Scientist: A lone tyrosine marks the site on our target, an FlgD/Vpr Ig-like domain-containing protein from a Poribacteria bacterium.

The target sequence is: MWDYRSVDEPSSVESRGKKLVTLGQIKRTQLFQNYPNPFNPETWIPYRLADASDVQITIYDARGTVVRQLDLGHQRAGAYQTRGRAAHWDGTNETGEKVSSGVYFYQLQADNVSLLRKMVILQ

The starting design, a three-helix minibinder of 67 residues, is: DDEFEEELKKRMDRILERFRRKKKKGEFSMSVKEFPEAMKLARATKDPKLAQEFMDALVELQEEAEQ

Predicted complex (target, then binder):
């Protein structure tokens, strides 16, 4: 339980920002490290959704160019971390060709939330 | 040309500074609007090392804010 009532910080412990933080007591949408990492040839991308969302994962190369886009559709709030629920990337671009070994970035977009992480493929 | 590349670097620095300010306020999130702008800058430079450094910086700021 949030303590500091004076600002009673759930919301007022302090300024409007702290109030906002306690107001929902909702877990934030999160993007986690892919596993395995480094990987060859495939990896799983775990995430959590605070709210039901339309979810997409975009994979970029080190220059910010889109390599692959995974449209995961509308998903309920919850955890998507196990291999049966997490996103999956097989290390191929949109035409099915293997990408070069190196550093890539993956972006989770869940409605208005955007989160970015880095991964390494060895193939 | 060199002037174009200098302007790109300045824009990259401004985006990173904007994120740092958001992080200090506890309001971290790369907005849906800011992300496409950042990606355009990463793609625009002819210097691939600068592009990767910029992408790494975005990730690092986000990871720090999540802690």
């Amino acid at each position: 339980m949030w303590d500091y009532r004076s600002v009673d910080e759930p919301s007022s412990v302090e300024s409007r920002g702290k109030k906002l933080v306690t107001l929902g007591q909702i877990k934030r949408t999160q993007l986690f490290q892919n596993y395995p990492n480094p990987f060859n040839p495939e990896t799983w991308i775990p995430y959590r959704l605070a709210d039901a969302s339309d979810v997409q994962i975009t994979i970029y190369d080190a220059r910010g160019t889109v390599v692959r886009q995974l449209d995961l559709g509308h998903q309920r709030a919850g955890a998507y971390q196990t291999r049966g629920r997490a996103a999956h990337w097989d290390g191929t671009n949109e035409t099915g060709e293997k990408v070069s070994s190196g550093v890539y970035f993956y972006q989770l977009q869940a409605d208005n939330v955007s989160l970015l992480r880095k991964m390494v493929i060895l193939q | 040309d060199d002037e174009f590349e200098e302007e790109l670097k300045k824009r990259m620095d401004r985006i990173l500074e904007r994120f740092r300010r958001k992080k200090k306020k506890g309001e971290f999130s790369m907005s849906v609007k800011e992300f496409p702008e950042a990606m355009k800058l990463a793609r625009a430079t002819k210097d691939p090392k600068l592009a990767q450094e910029f992408m790494d910086a975005l990730v690092e700021l986000q990871e720090e804010a999540e802690q």

Colleague: That tyrosine is Tyr60, and the surface around it is made of strands and their bordering loops. Every structure and effect we discuss is predicted, with no binding measurements involved.

Scientist: The first trial is F28Y/Q52L. The binder's loop residue Phe28 grazes target Arg28, while Gln52 in helix 3 rests against target Ala62. What happens?

Colleague: Predicted affinity is higher, and this becomes the current lead. Tyr28 lies against target Arg28, Val113 and Leu115, and Leu52 meets target Phe105. Better coverage of nonpolar surface is the likely gain, though either change could supply it.

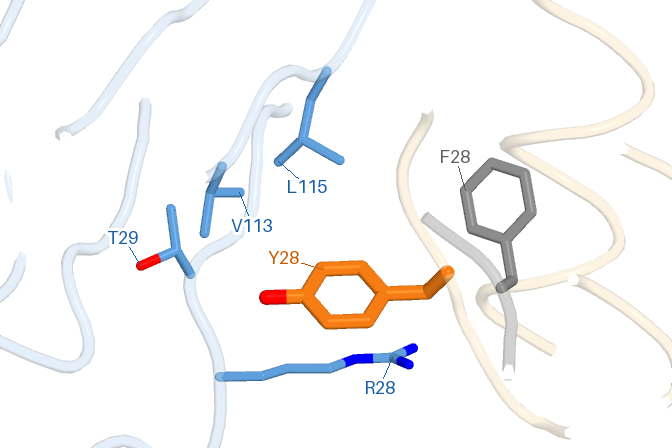
F28Y is shown with the old side chain gray, the new one orange, and target Arg28, Thr29, Val113 and Leu115 blue. The close-ups each come from a single predicted structure, whose polar contacts are dashed; the discussion ignores those that don't recur across predictions.

Scientist: What about M39T/A51M/E63D? Met39 in helix 2 contacts target Tyr60, Ala51 in helix 3 skims target Ala62 and Arg63, and loop residue Glu63 forms a salt bridge with target Arg117.

Colleague: It comes out far behind in the prediction. Thr39 still reaches Tyr60, and Asp63 keeps the salt bridge but fits less closely. Met51 presses on target Arg63 and Gly64. Shortening two interface side chains may loosen the fit, but no single culprit emerges.

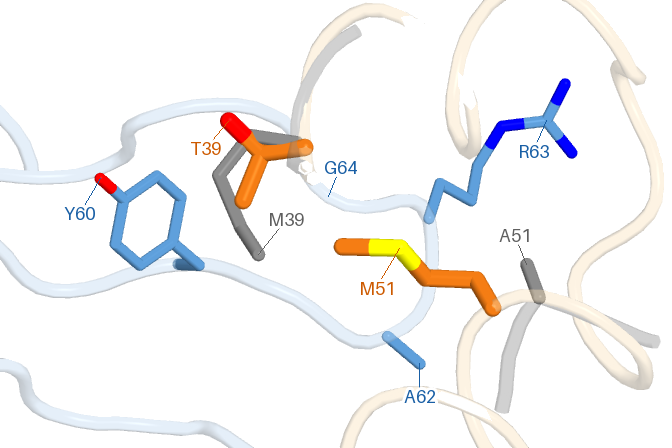
A51M and M39T appear beside target Tyr60, Ala62, Arg63 and Gly64.

Scientist: And R43K/E66P? Arg43 in helix 2 hydrogen-bonds to the backbone of target Arg63 and Gly64 and touches Thr65. Glu66, in the binder's tail, bonds through its backbone to target Arg28 and pairs with target Arg117.

Colleague: The pair is predicted to impair binding. Lys43 loses the Gly64 hydrogen bond and the Thr65 contact, Pro66 finds no lasting partner, and binder Tyr28 leaves Arg28. Proline lacks both a charge and a backbone NH, which may help unsettle this lead's tail.

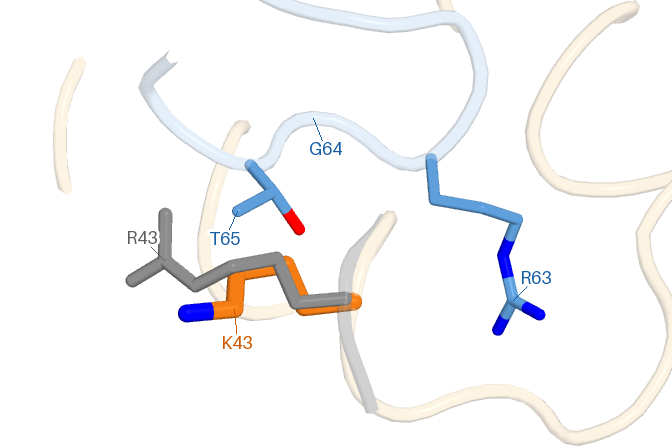
R43K is drawn with target Arg63, Gly64 and Thr65.

Scientist: F35W/A42R alters helix 2, where Phe35 nestles among target Tyr60, Gln107 and Leu116, and Ala42 just reaches target Arg63 and Gly64. How does it fare?

Colleague: Predicted affinity is far lower. The binder cannot be placed reliably, so there are no new contacts to interpret. Both side chains grow, and crowding is plausible, as is repulsion between the new arginine and target Arg63.

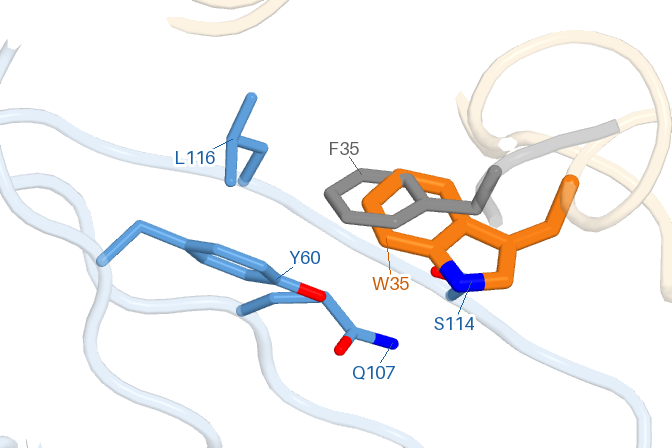
F35W is shown with target Tyr60, Gln107, Ser114 and Leu116.

Scientist: Take M39L/A65S/E66T. Met39 sits on target Tyr60; in the tail, Ala65 brushes target Arg28, and Glu66 engages both that arginine and target Arg117.

Colleague: This comes out behind in the prediction. Leu39 touches target Tyr60 and Gly64, and binder Glu64 gains a salt bridge to Arg28, but neither Ser65 nor Thr66 stays in contact. Losing Glu66's interactions may outweigh the gains.

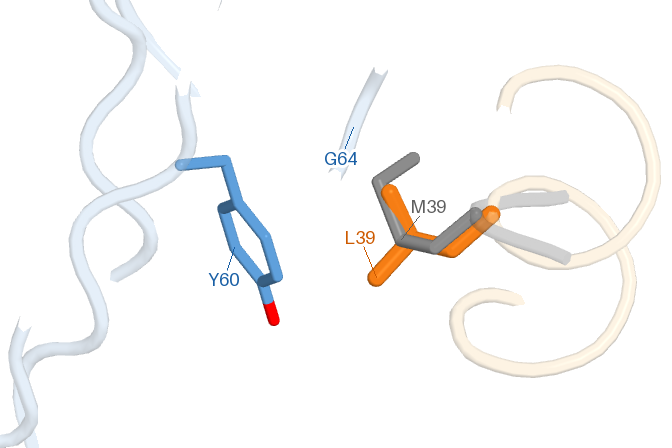
M39L appears next to target Tyr60 and Gly64.

Scientist: What does F35Y/A65S do? Again, Phe35 meets target Tyr60, Gln107 and Leu116, and Ala65 lightly touches target Arg28.

Colleague: It is predicted to impair binding. Tyr35 keeps Gln107 and Leu116 but trades Tyr60 for target Ser114, while Ser65 has no stable contact. The added hydroxyl may displace the ring, although the serine could share the blame.

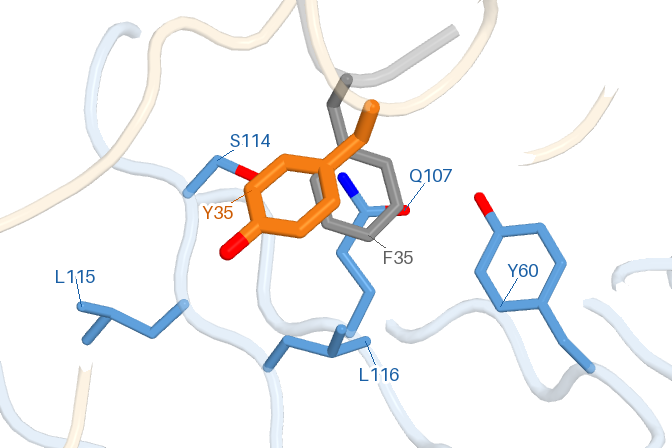
F35Y is drawn among target Tyr60, Gln107, Ser114, Leu115 and Leu116.

Scientist: D56T/V59A falls in helix 3. Asp56 has a salt bridge to target Lys118, and Val59 lies against target Phe105, Leu116 and Arg117. What follows?

Colleague: It comes out ahead in the prediction, and both changes join the current lead. Ala59 keeps valine's partners, while Thr56 only grazes Phe105 and Lys118. In the tail, Glu64 gains a hydrogen bond to target Gln30, as Glu63 loses its salt bridge and Glu66 its backbone bond. Perhaps the smaller alanine lets the helix settle better, but the changes are not separated.

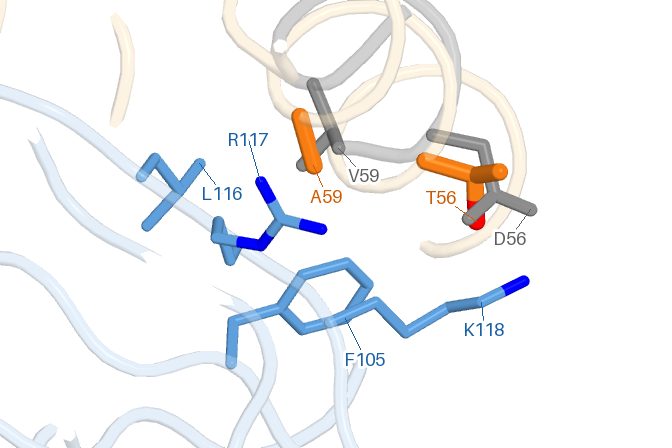
V59A and D56T appear with target Phe105, Leu116, Arg117 and Lys118.

Scientist: How about R43Q/E66K? Arg43 touches and hydrogen-bonds to target Gly64, and Glu66 now only skims target Phe32, Gln33 and Arg117.

Colleague: Predicted affinity is about the same, so the current lead stays. Gln43 preserves the Gly64 interactions and adds a backbone bond to target Arg63. Lys66 is unattached, while binder Glu63 regains its salt bridge. Glutamine seems an adequate substitute, and Glu66 probably has little to lose in this lead.

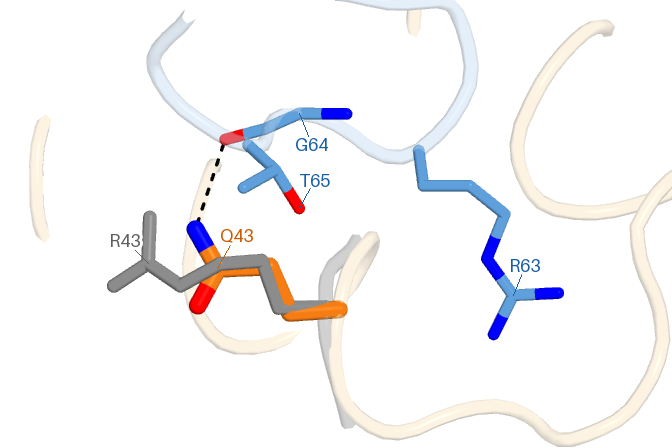
R43Q is shown beside target Arg63, Gly64 and Thr65.

Scientist: Consider Y28D/M55A/E66V. Tyr28 leans on target Arg28, Met55 in helix 3 covers target Gly64 and Phe105, and Glu66 has those same faint contacts.

Colleague: These are predicted to impair binding greatly. Asp28 disengages, Ala55 keeps only Phe105, and binder Met30 loses its backbone hydrogen bond with target Ser114. Val66 does reach target Gln30 and Phe32, but that apparently cannot offset removing two large side chains.

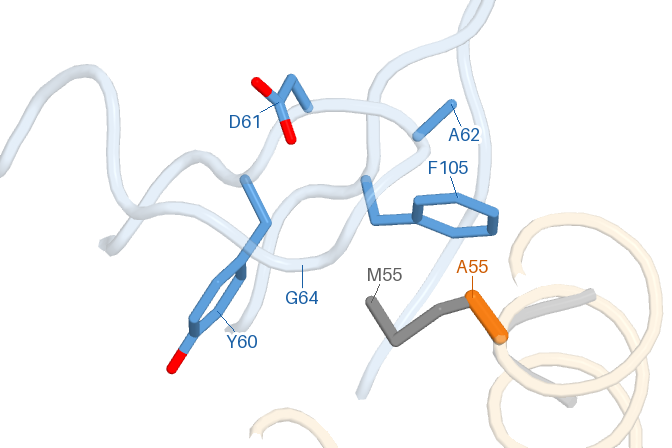
M55A is drawn with target Tyr60, Asp61, Ala62, Gly64 and Phe105.

Scientist: And S29Y/M55H? Loop residue Ser29 touches target Leu115, while Met55 spans target Gly64 and Phe105.

Colleague: Predicted affinity is much lower. Yet Tyr29 adds target Val113, and His55 contacts target Arg63 and Phe105 while hydrogen-bonding to the Ala62 backbone. The contacts do not explain the drop. One possibility is that a rigid, polar ring suits this spot less than flexible, nonpolar methionine.

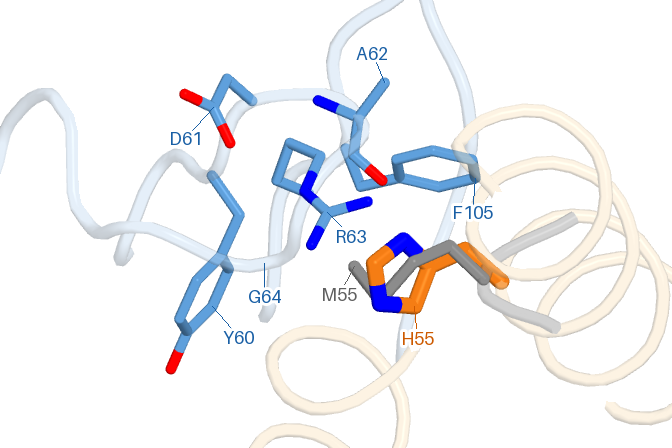
M55H appears among target Tyr60, Asp61, Ala62, Arg63, Gly64 and Phe105.

Scientist: In E7F/F19M/A42V, Glu7 and Phe19 belong to helix 1, outside the interface, and Ala42 brushes target Arg63 and Gly64. What is the result?

Colleague: The combination is predicted to improve binding and becomes the current lead. Val42 rests on Arg63, and binder Met39 takes over the Gly64 contact from Met55. Valine may fill a small gap. Phe7 and Met19 stay off the target, though they could act through the binder's fold.

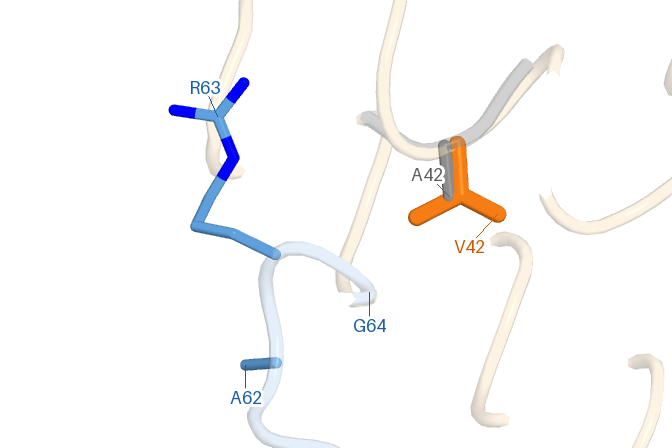
A42V is shown near target Ala62, Arg63 and Gly64.

Scientist: What of K33A/P48A? Loop residue Lys33 has no regular target partner, and Pro48 in helix 3 touches target Arg63.

Colleague: The prediction is level, and neither is kept. Ala33 remains free and Ala48 only grazes Arg63, suggesting that the proline's contact contributes little.

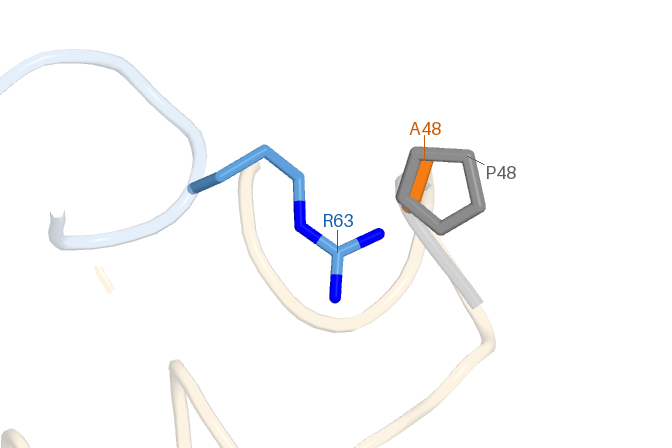
P48A is drawn beside target Arg63.

Scientist: E6A/E53S replaces glutamates in helices 1 and 3, neither in sustained contact with the target. Does it matter?

Colleague: Predicted affinity hardly moves, leaving the current lead in place. Ala6 and Ser53 also stay clear of the target, so those charges look dispensable.

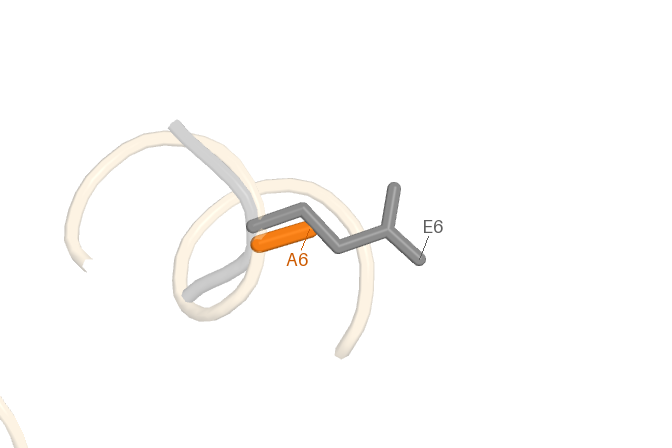
E6A is shown with no target residue near enough to draw.

Scientist: R11E/K49E reverses charges in the same helices, where Arg11 and Lys49 lie outside the interface. What then?

Colleague: It roughly ties in the prediction and is not adopted. Neither glutamate engages the target, which probably explains the tolerance.

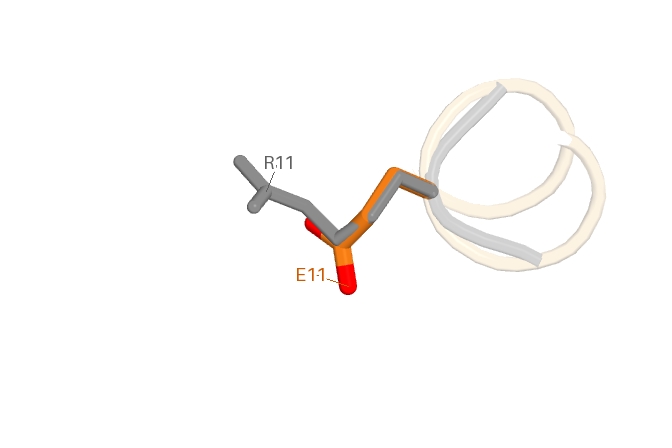
R11E appears without any target residue in drawing range.

Scientist: How does K46S/P48A do? Loop residue Lys46 skims target Arg63, and Pro48 rests against it.

Colleague: Predicted binding is essentially unchanged, so the current lead holds. Ser46 and Ala48 reproduce those contacts, which suggests that small side chains suffice here.

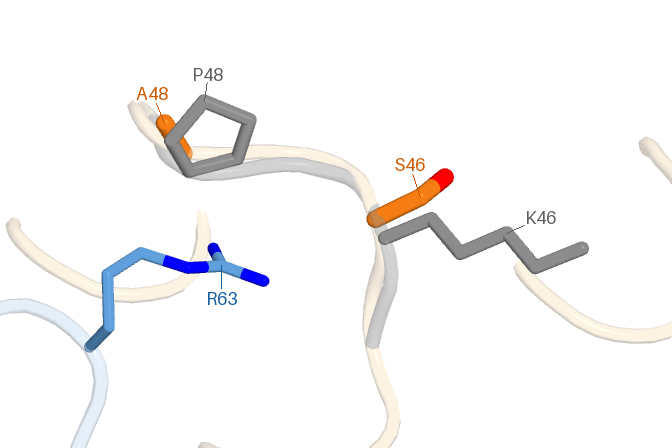
P48A and K46S are shown with target Arg63.

Scientist: A51I/Q62M is in helix 3. Ala51 lightly touches target Ala62 and Arg63; Gln62 lies along target Leu115 and Leu116, hydrogen-bonding to the latter's backbone. And the outcome?

Colleague: It comes out about even in the prediction and is not carried forward. Ile51 meets Arg63, and Met62 keeps both leucines without the hydrogen bond. Binder Lys46 gains a backbone bond to Arg63, while binder Val42 loses touch with it. Gains and losses may cancel.

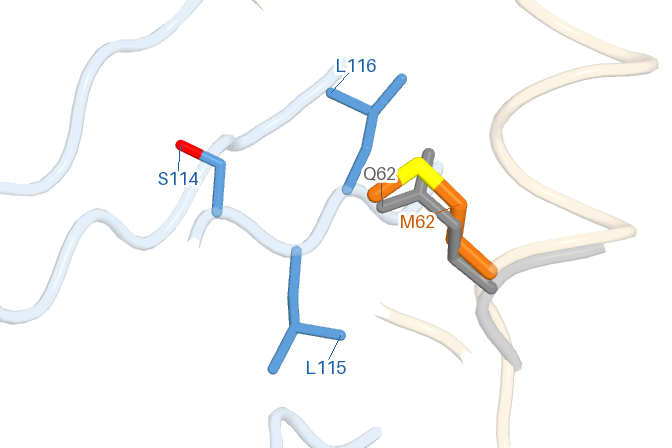
Q62M is drawn alongside target Ser114, Leu115 and Leu116.

Scientist: What about K24A/A51I/E53S? Lys24 in helix 1 and Glu53 are off the interface, and Ala51 borders target Ala62 and Arg63.

Colleague: Predicted affinity is similar, and the current lead remains. Ala24 and Ser53 make no lasting contact. Ile51 again reaches Arg63, but binder Val42 and Arg43 lose contacts with that target loop, so isoleucine seems to exchange one hold for another.

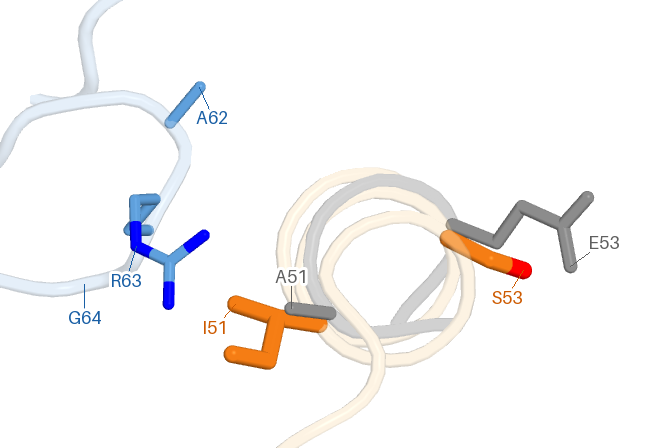
A51I and E53S appear with target Ala62, Arg63 and Gly64.

Scientist: Take V32R/M39H. Loop residue Val32 touches target Gln109 and Asn112, pairing backbones with Asn112, and Met39 covers target Tyr60 and Gly64.

Colleague: There is no clear predicted difference, so neither change stays. Arg32 loses Gln109 but retains Asn112, including the backbone bond. His39 keeps Tyr60 and hydrogen-bonds to the Gly64 backbone. Backbone pairing can survive a side-chain swap, and histidine's bond may compensate for its polarity.

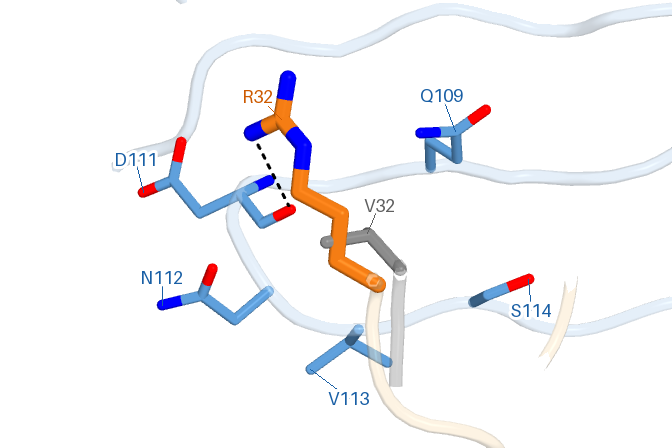
V32R is shown near target Gln109, Asp111, Asn112, Val113 and Ser114.

Scientist: And F35M/T56Y? Phe35 now contacts target Tyr60, Gln107, Ser114 and Leu116, while Thr56 just reaches target Phe105 and Lys118.

Colleague: Predicted affinity is lower. Met35 keeps only Gln107 and Leu116, although Tyr56 spreads over target Val103, Phe105 and Lys118. Position 35 loses Tyr60 as it does with F35Y, which points to the missing phenyl ring, but added bulk at 56 could also cost something.

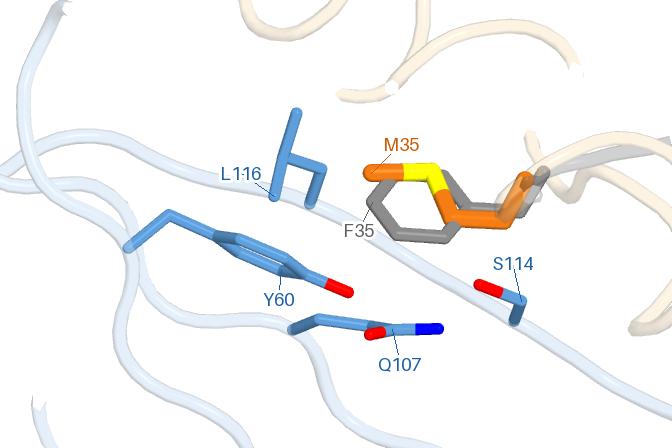
F35M is drawn with target Tyr60, Gln107, Ser114 and Leu116.

Scientist: Which design is best overall?

Colleague: The one carrying E7F/F19M/F28Y/A42V/Q52L/D56T/V59A. It comes out far ahead of the start in the prediction, with a confidently modelled interface.

Its sequence is: DDEFEEFLKKRMDRILERMRRKKKKGEYSMSVKEFPEAMKLVRATKDPKLALEFMTALAELQEEAEQ

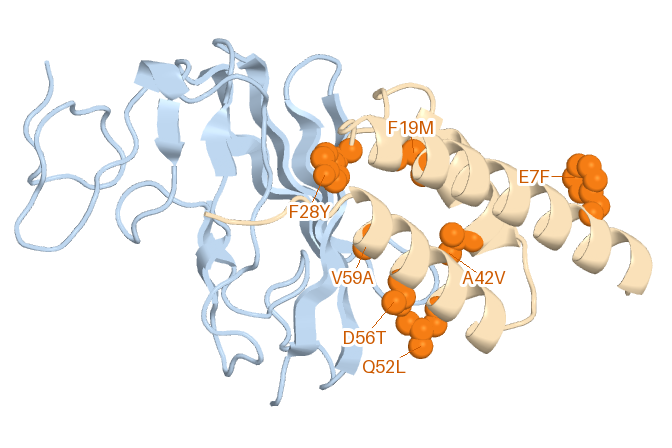
The whole final complex shows the target pale blue and the binder pale orange, with side chains that differ from the start as orange spheres.

Scientist: So what does this target want from a binder?

Colleague: The predictions favor a nonpolar face across its strands: binder Phe35 and Met39 on target Tyr60, binder Leu52, Met55 and a small Ala59 on target Phe105, and binder Leu58 on target Leu116. A modest hydrophobic side chain, Val42, suits target Arg63. Hydrogen bonds border that face, from the binder's Met30 and Val32 backbones to target Ser114 and Asn112, and from binder Arg43 and Gln62 to the target backbone, though those two side chains appear replaceable. The tail's acidic Glu64 and Glu66 pair with target Arg28 and Arg117.

Scientist: And what should a designer avoid?

Colleague: The predictions disfavor designs that replace Phe35 or Met55, put aspartate at 28 or arginine at 42, or combine M39T/A51M/E63D. These changes all come in groups, so individual blame remains an inference. Altering only charges away from the interface offers little, and extra contacts alone do not guarantee higher predicted affinity.